Side-chain substitutions in a minibinder against an archaeal CBS domain-containing protein

The target is a CBS domain-containing protein from Archaea, or possibly one domain of it.

Target sequence: MKKIKDVMVTDVVTFKRSDPIHYVAWALREKRISGAPIVEDGKVVGVVSERDIMRLIEEHDIKVNLLFPSPFDVIELPLKIKHELDEMVTLIKETAATAVESIMTEKAITVSKDETVAEAARIMGEHRINRLPVVDKDSKLLGLITRGDVIGTLI

Starting minibinder sequence: MKKKRFKFLIKILKILKKALKFKKEENKKDSKSEEEAIEIAEYVIDKLENNPGEINPFDTFSLIYELVEVLLQ

This is the structural model for those sequences.
């Protein structure tokens, strides 16, 4: 049975608690990855994923619809539209500048390097997640195993 | 039946595009940033409306932030 340490990635993209959400979203896009560990002093304190960002976008849909309930609100009187626009712009800017810790999953599911790839696959399926931080006994980040890494080991 | 979850992103982009057009008219001599932002917004709106599988929603979120930055200077 292959062990996680034999297939894990050790050069792992990570973020700090304080990284702004817009930076995290940009970096995930640039590196074409769907999530990454959040690390503080080498320890995994959470994970951020596409799911967390999608949840944030959906939350803002409700707020924007309260500001602009009709498609024609944008073409109404300039003063009214300017006020609602300023509120939407402020909401977007404040949210995008917010620290990623505000949306991260704090209780990240992790694995040990000495566990099997089969166990990693089982955890991914059970929790419907595509990546697992690999940590030591002190929660220090050692690597990352993804669903793609698991698929690549099939014989 | 098509998923309609991109409607909120399209709505945001259309509102930002309108705001950028208004700002462009205020800055007639130096409006290149607004013109480029409007063109990008139009491109993404078209893709989300007609070929949504060609645009990653996270690219759209990153773009919205960039459009807000152009709008604010």
């Amino acid at each position: 049975m292959k062990k996680i340490k034999d297939v894990m990635v050790t050069d792992v993209v990570t973020f700090k608690r304080s990284d702004p959400i817009h930076y995290v979203a940009w970096a995930l896009r640039e590196k074409r990855i769907s999530g990454a560990p959040i690390v503080e002093d080498g320890k995994v304190v959470g994970v951020v994923s596409e799911r967390d960002i999608m949840r944030l976008i959906e939350e803002h849909d409700i707020k924007v619809n309260l500001l602009f309930p009709s498609p024609f609100d944008v073409i109404e009187l300039p003063l009214k539209i300017k006020h609602e626009l300023d509120e939407m712009v402020t909401l977007i800017k404040e949210t995008a500048a917010t620290a990623v810790e505000s949306i991260m999953t704090e209780k990240a599911i992790t694995v040990s390097k000495d566990e099997t790839v089969a166990e990693a696959a089982r955890i991914m399926g059970e929790h419907r997640i595509n990546r697992l931080p690999v940590v030591d006994k002190d929660s220090k980040l050692l690597g990352l195993i993804t669903r793609g890494d698991v698929i690549g080991t099939l014989i | 039946m098509k998923k309609k979850r991109f409607k909120f992103l399209i709505k945001i982009l259309k509102i930002l595009k309108k705001a950028l057009k208004f700002k462009k008219e205020e800055n007639k001599k130096d409006s290149k940033s607004e013109e480029e932002a409007i063109e990008i917004a139009e491109y993404v709106i078209d893709k989300l409306e007609n070929n949504p599988g060609e645009i990653n929603p996270f690219d759209t979120f990153s773009l919205i932030y960039e459009l807000v930055e152009v709008l604010l200077q």

All structures and binding outcomes here are predictions, with no experimental measurement behind them.

The first mutant carries glutamine in place of Lys7, in helix 1 of a binder that has no reliably modelled position on the target. The substitution is predicted to improve binding, giving the new working design. Gln7 makes no lasting contact with the target, so the benefit of removing this charge is presumably indirect.

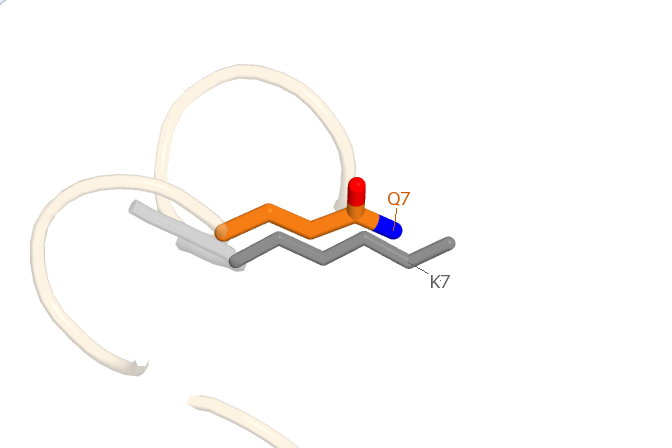
Glutamine in place of binder Lys7, with no target residue near enough to draw; close-ups show old side chains in gray, new ones in orange and target residues in blue. Throughout, dashed lines are the polar contacts of just the one model drawn; a bond that most other predictions lack is treated as absent in the text.

Leucine is next tried in place of Ile12, a helix 1 residue resting against the target's Val64. This mutant ranks worse and is dropped. It has no dependable docked arrangement, which suggests that side-chain shape matters here even at constant size.

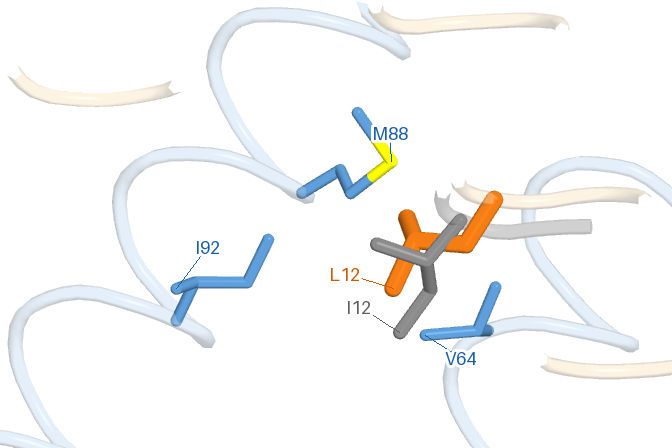
Leucine in place of binder Ile12, with target Val64, Met88 and Ile92.

One turn along, Leu16 lies against the target's Met88. Methionine in its place is expected to hurt, and leucine stays. The complex again becomes uncertain, perhaps because a flexible, unbranched chain fills the space less snugly.

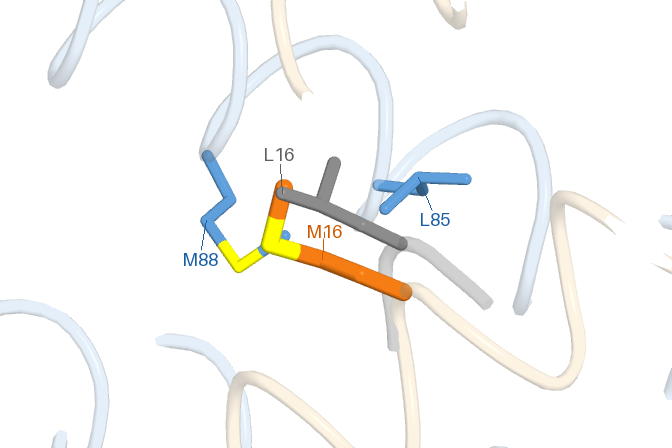
Methionine in place of binder Leu16, with target Leu85 and Met88.

Phe8, also in helix 1, contacts the target's Ile57, His60, Asp61 and Val64. Putting glutamate in its place is computed to be unfavorable and is not kept. No clear binding mode emerges; a carboxylate probably suits neither the nonpolar neighbors nor the acidic Asp61.

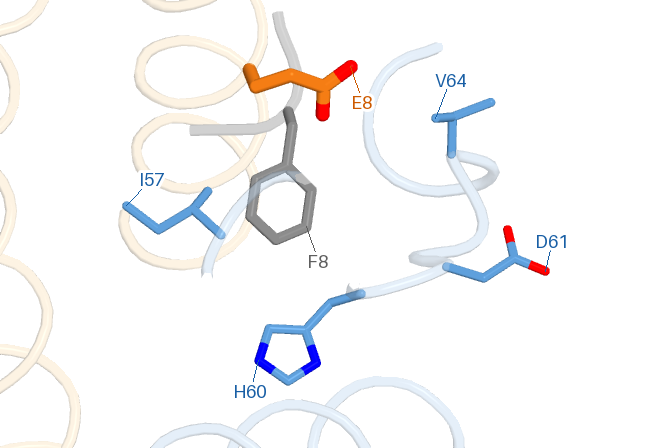
Glutamate in place of binder Phe8, with target Ile57, His60, Asp61 and Val64.

In the loop before helix 3, serine takes the place of Asn56, which only grazes the target's Glu50. The mutant is predicted to bind far better and becomes the working design. Serine touches Glu50 just as lightly, while binder Leu63 now meets the target's Arg29. These contacts hardly explain so large a gain, which may reflect how the loop positions the helix.

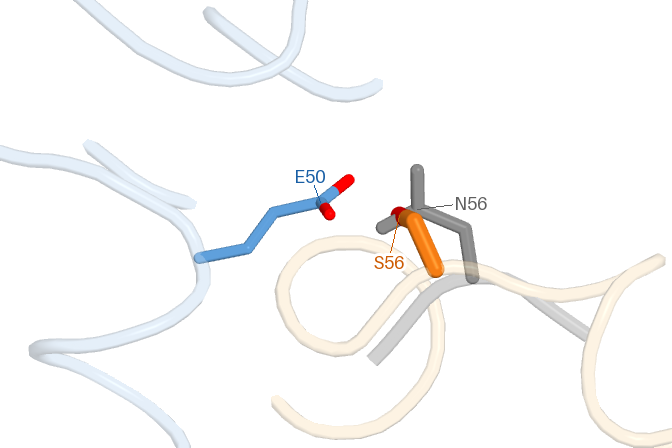
Serine in place of binder Asn56, with target Glu50.

Valine in place of Ile15 shortens a helix 1 side chain that sits against the target's Phe68 and Met88. Predicted binding is essentially unchanged, and isoleucine is retained. Valine keeps both partners and adds Val74, while binder Leu71 reaches the target's Leu85, so either branched residue seems to fit.

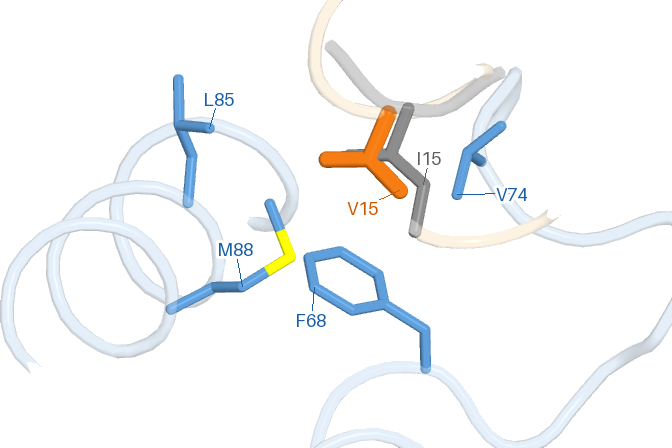
Valine in place of binder Ile15, with target Phe68, Val74, Leu85 and Met88.

Near the start of helix 3, Phe58 spreads across the target's Ala25, Leu28, Ser34, Ser49, Glu50 and Ile53. Alanine in its place is expected to help, and the substitution is carried forward. Ala58 still touches Ala25 and Leu28, and its backbone hydrogen-bonds to Glu50. Binder Ser56 also bonds to Glu50, and binder Phe61 gains the target's His22 and Ala25. Removing the ring probably lets the helix settle closer.

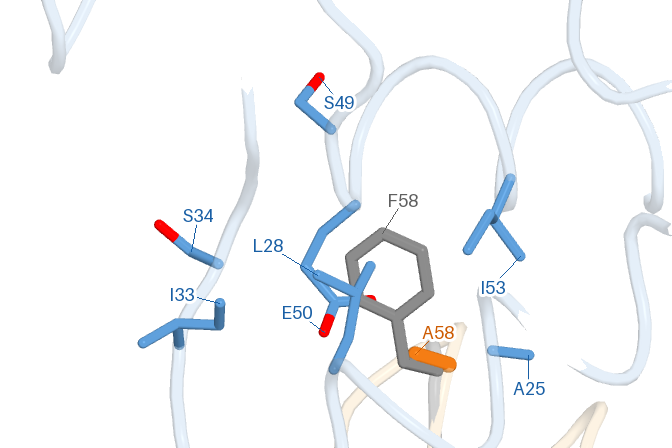
Alanine in place of binder Phe58, with target Ala25, Leu28, Ser34, Ser49, Glu50 and Ile53.

Phenylalanine in place of Tyr65 removes the hydroxyl from a helix 3 ring that contacts the target's His22 and Ala96. The mutant ranks worse, so tyrosine remains. Both contacts survive, although a salt bridge from binder Glu69 to target Lys93 disappears. The hydroxyl appears useful, but its own contacts do not show why.

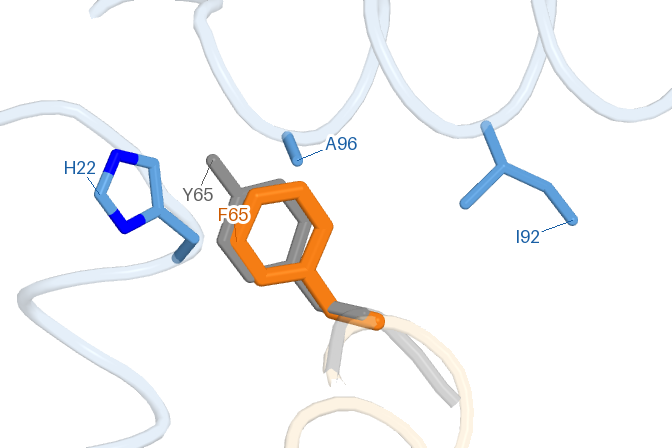
Phenylalanine in place of binder Tyr65, with target His22, Ile92 and Ala96.

Asparagine is then tried in place of Phe8, whose ring covers the target's Ile57, His60, Asp61 and Val64. It is predicted to impair binding and is discarded. Asn8 leaves that patch to hydrogen-bond with the target's Asn65, while binder Arg5 loses target Met54 and binder Lys11 loses target Phe68. A small polar group seems a poor exchange for broad aromatic packing.

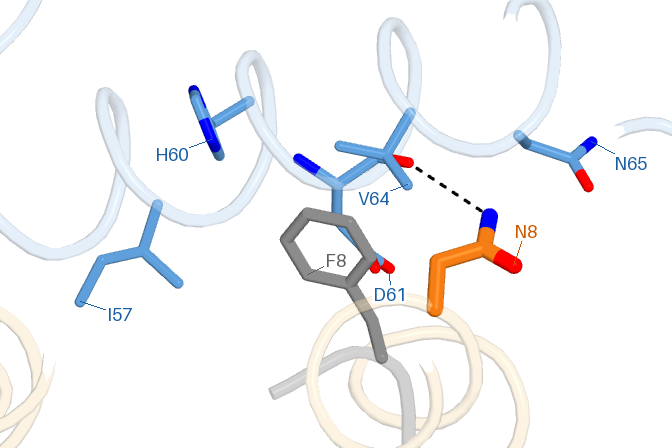
Asparagine in place of binder Phe8, with target Ile57, His60, Asp61, Val64 and Asn65.

Ala19 in helix 1 touches the target's Leu85. With leucine in its place, the binder is predicted to bind worse, and alanine is kept. Leu19 reaches no new partner. Binder Phe61 gains target Ile53, but binder Ile12 loses target Met88 and the bridge from Glu69 to target Lys93 breaks, suggesting that the added bulk shifts the binder.

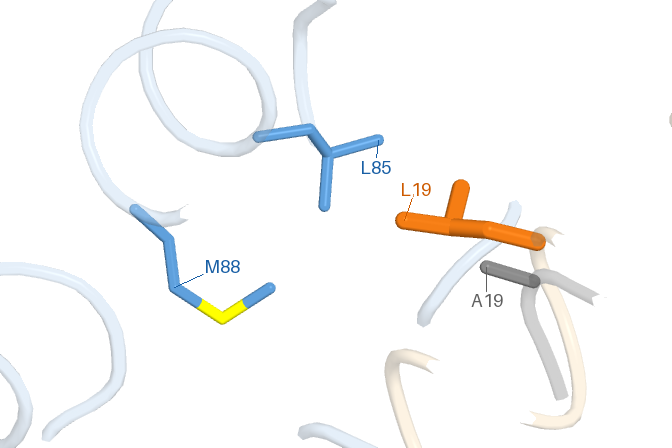
Leucine in place of binder Ala19, with target Leu85 and Met88.

Serine in place of Tyr65 keeps a hydroxyl but removes the ring lying against the target's His22 and Ala96. This is computed to be highly unfavorable and is rejected. Ser65 scarcely reaches Ala96 and misses His22. Since phenylalanine costs less, the ring probably supplies most of tyrosine's contribution.

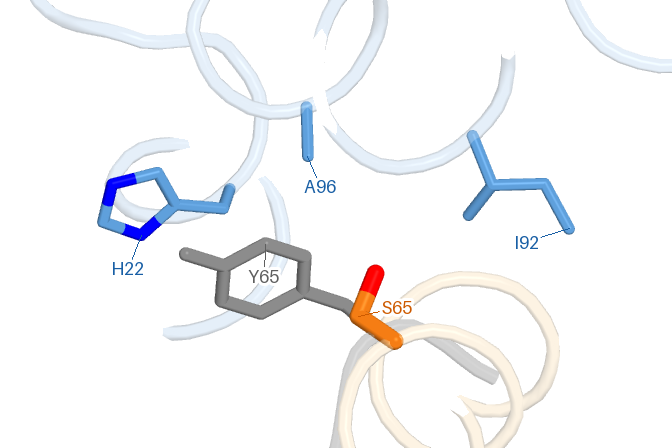
Serine in place of binder Tyr65, with target His22, Ile92 and Ala96.

Arginine in place of Phe8 brings a positive charge to the target's Ile57, His60, Asp61 and Val64. The mutant ranks worse and is set aside. Arg8 touches Val64 and hydrogen-bonds to the His60 backbone, but forms no salt bridge with Asp61. Binder Phe61 gains target Leu56, while binder Lys11 and Lys18 lose contacts with target Phe68 and Val74, respectively. With acidic, neutral polar and basic replacements all disfavored, this site apparently prefers a nonpolar ring.

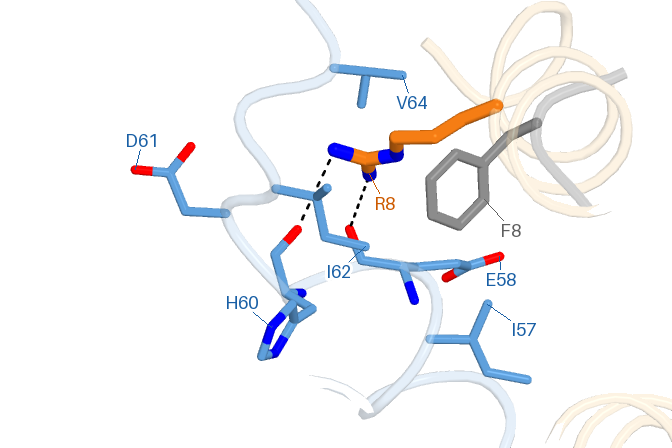
Arginine in place of binder Phe8, with target Ile57, Glu58, His60, Asp61 and Val64.

Back in the loop, Ser56 hydrogen-bonds to the target's Glu50. Arginine in its place is predicted to improve binding and enters the working design. Arg56 lies along Glu50, forms a salt bridge with it and hydrogen-bonds to the backbones of target Leu28 and Ile33. These interactions may contribute to the gain, which comes even though binder Lys18 leaves target Val74 and Glu69 loses its bridge to target Lys93.

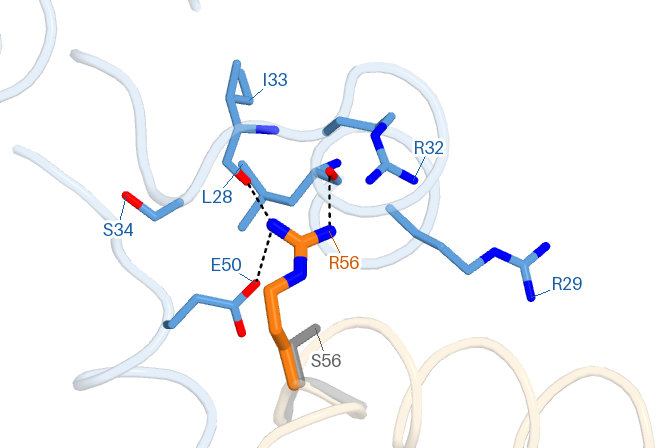
Arginine in place of binder Ser56, with target Leu28, Arg29, Arg32, Ile33, Ser34 and Glu50.

Leu63 in helix 3 rests on the target's Arg29. Aspartate in its place is expected to hurt and is not adopted. Asp63 does form a salt bridge with Arg29, and binder Asp59 and Ser62 gain hydrogen bonds to target Arg29 and Trp26, but Ser62 comes off target Ala25. The polar gains may not repay the lost packing, and aspartate also favors helices less than leucine does.

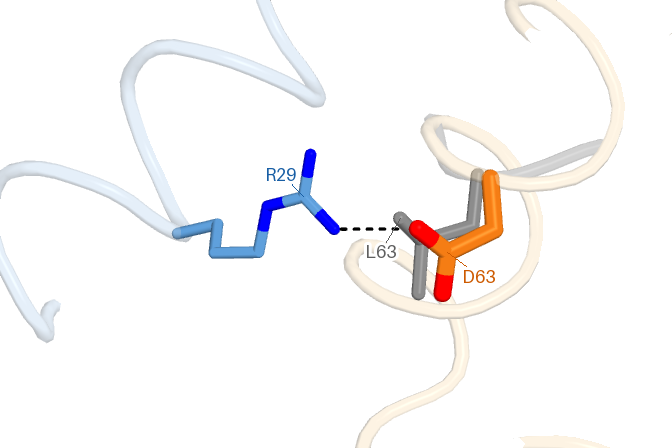
Aspartate in place of binder Leu63, with target Arg29.

Ala58 nestles against the target's Ala25 and Leu28, its backbone bonded to Glu50. A mutant with aspartate in its place is predicted to bind far worse, so alanine stays. The mutant cannot be placed reliably on the target, most likely because a carboxylate would be crowded against nonpolar groups and repelled by Glu50.

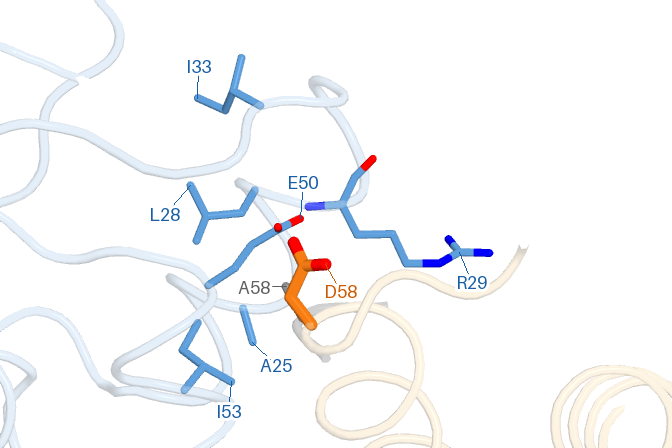
Aspartate in place of binder Ala58, with target Ala25, Leu28, Arg29, Ile33, Glu50 and Ile53.

Valine in place of Ile15 is tried again, now that the isoleucine contacts the target's Phe68, Val74 and Met88. The mutant ranks about level with the working design, which stands. Val15 gives up Val74 and binder Phe8 loses target His60, implying some slack in this packing.

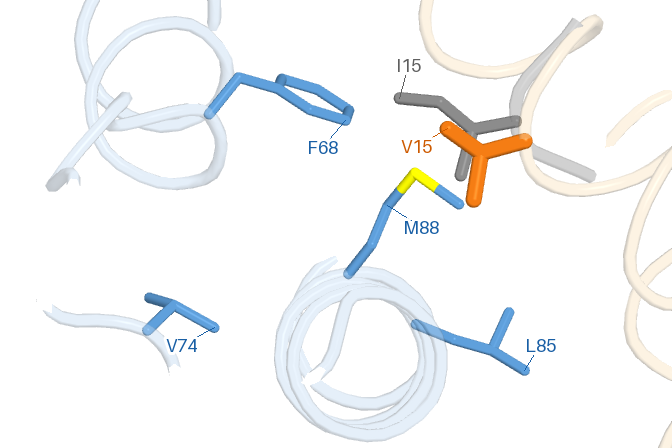
Valine in place of binder Ile15, with target Phe68, Val74, Leu85 and Met88.

Early in helix 1, Arg5 forms a salt bridge with the target's Glu58. Lysine in its place is computed to be roughly neutral and is not taken up. Lys5 leans on the target's Met54 instead, so the bridge looks dispensable.

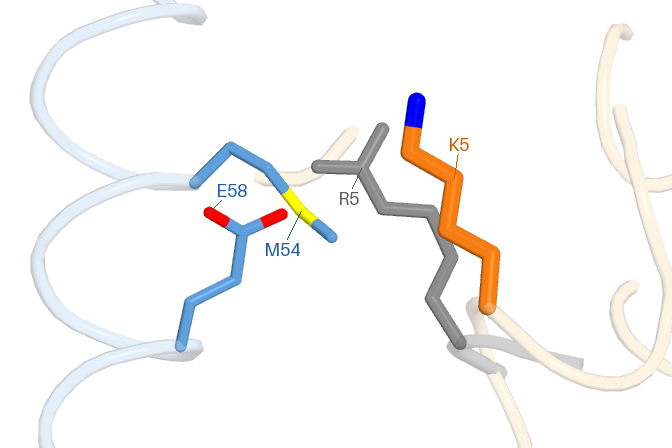
Lysine in place of binder Arg5, with target Met54 and Glu58.

Tyrosine in place of Arg5 removes the charge that pairs with the target's Glu58. It too is expected to make little difference, and arginine remains. The ring covers the target's Met54, Ile57 and Glu58. Binder Lys18 and Phe61 gain target Leu77 and Ile53, respectively, while binder Ile12 loses target Val64 and Met88; gains and losses may simply cancel.

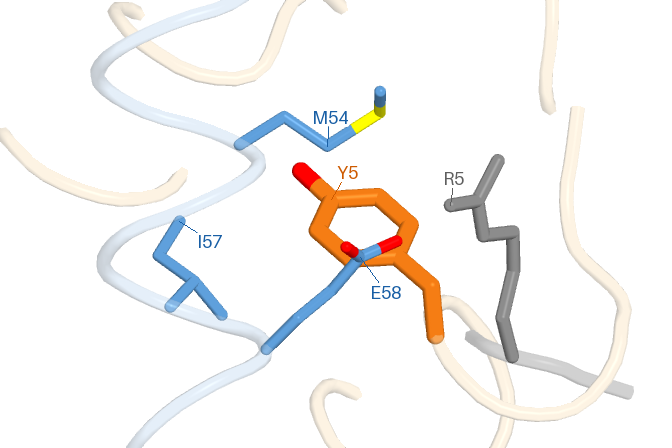
Tyrosine in place of binder Arg5, with target Met54, Ile57 and Glu58.

Proline in place of Arg56 removes a side chain that bonds to the target's Glu50 and to the Leu28 and Ile33 backbones. The mutant ranks about the same and is not carried forward. Pro56 only brushes Glu50, binder Asp59 comes near that like charge, and binder Phe61 loses target His22. The contacts do not explain this tolerance. Proline may compensate by stiffening the loop, and arginine's bonds appear not to be essential.

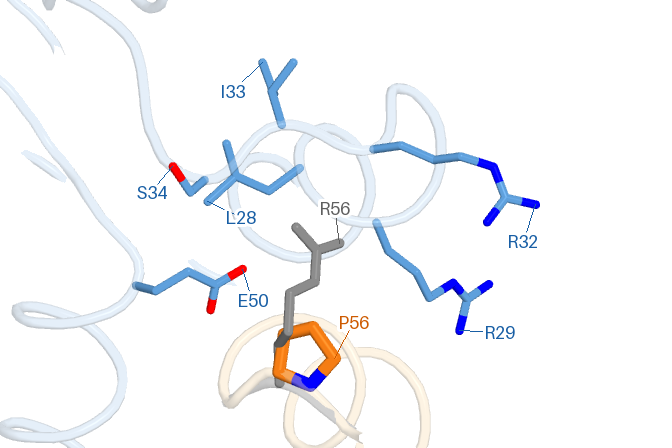
Proline in place of binder Arg56, with target Leu28, Arg29, Arg32, Ile33, Ser34 and Glu50.

The best design overall has glutamine in place of Lys7, arginine in place of Asn56 and alanine in place of Phe58. It is predicted to bind far better than the starting design, through a confidently modelled interface.

Final sequence: MKKKRFQFLIKILKILKKALKFKKEENKKDSKSEEEAIEIAEYVIDKLENNPGEIRPADTFSLIYELVEVLLQ

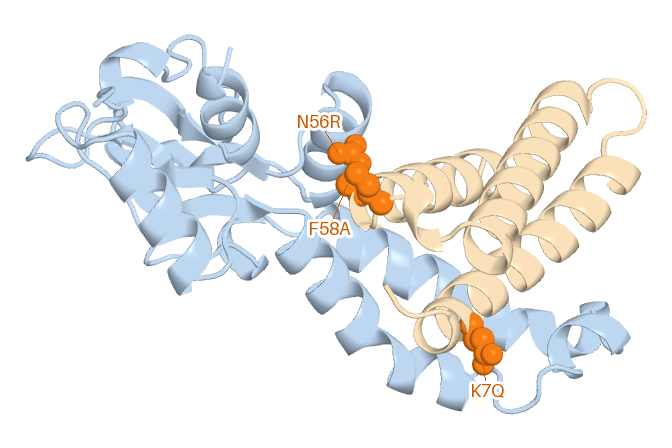
The final complex, with the target in pale blue, the binder in pale orange and side chains that differ from the start as orange spheres.

The predictions favor a binder that meets this target with two helices of closely fitted, mostly nonpolar side chains. Helix 1 does best with an aromatic ring at position 8 over the target's Ile57 and Val64, isoleucine at 12 and leucine at 16 against Met88, isoleucine or valine at 15 near Phe68, and a small residue at 19 beside Leu85. Helix 3 favors alanine at 58 against the target's Ala25 and Leu28, leucine at 63 on Arg29, and tyrosine at 65 on His22 and Ala96. Binder Phe61 also packs broadly, although it is never varied.

In the loop near the target's Glu50, arginine or proline is favored at position 56, with serine behind them and asparagine least favored. Position 5 accepts arginine, lysine or tyrosine, and glutamine is preferred to lysine at 7. The predictions argue against polar or charged residues at 8, bulk at 19 or 58, aspartate at 58 or 63, and loss of the ring at 65. A new salt bridge or hydrogen bond is not in itself a reason to expect better binding, particularly where it replaces nonpolar packing.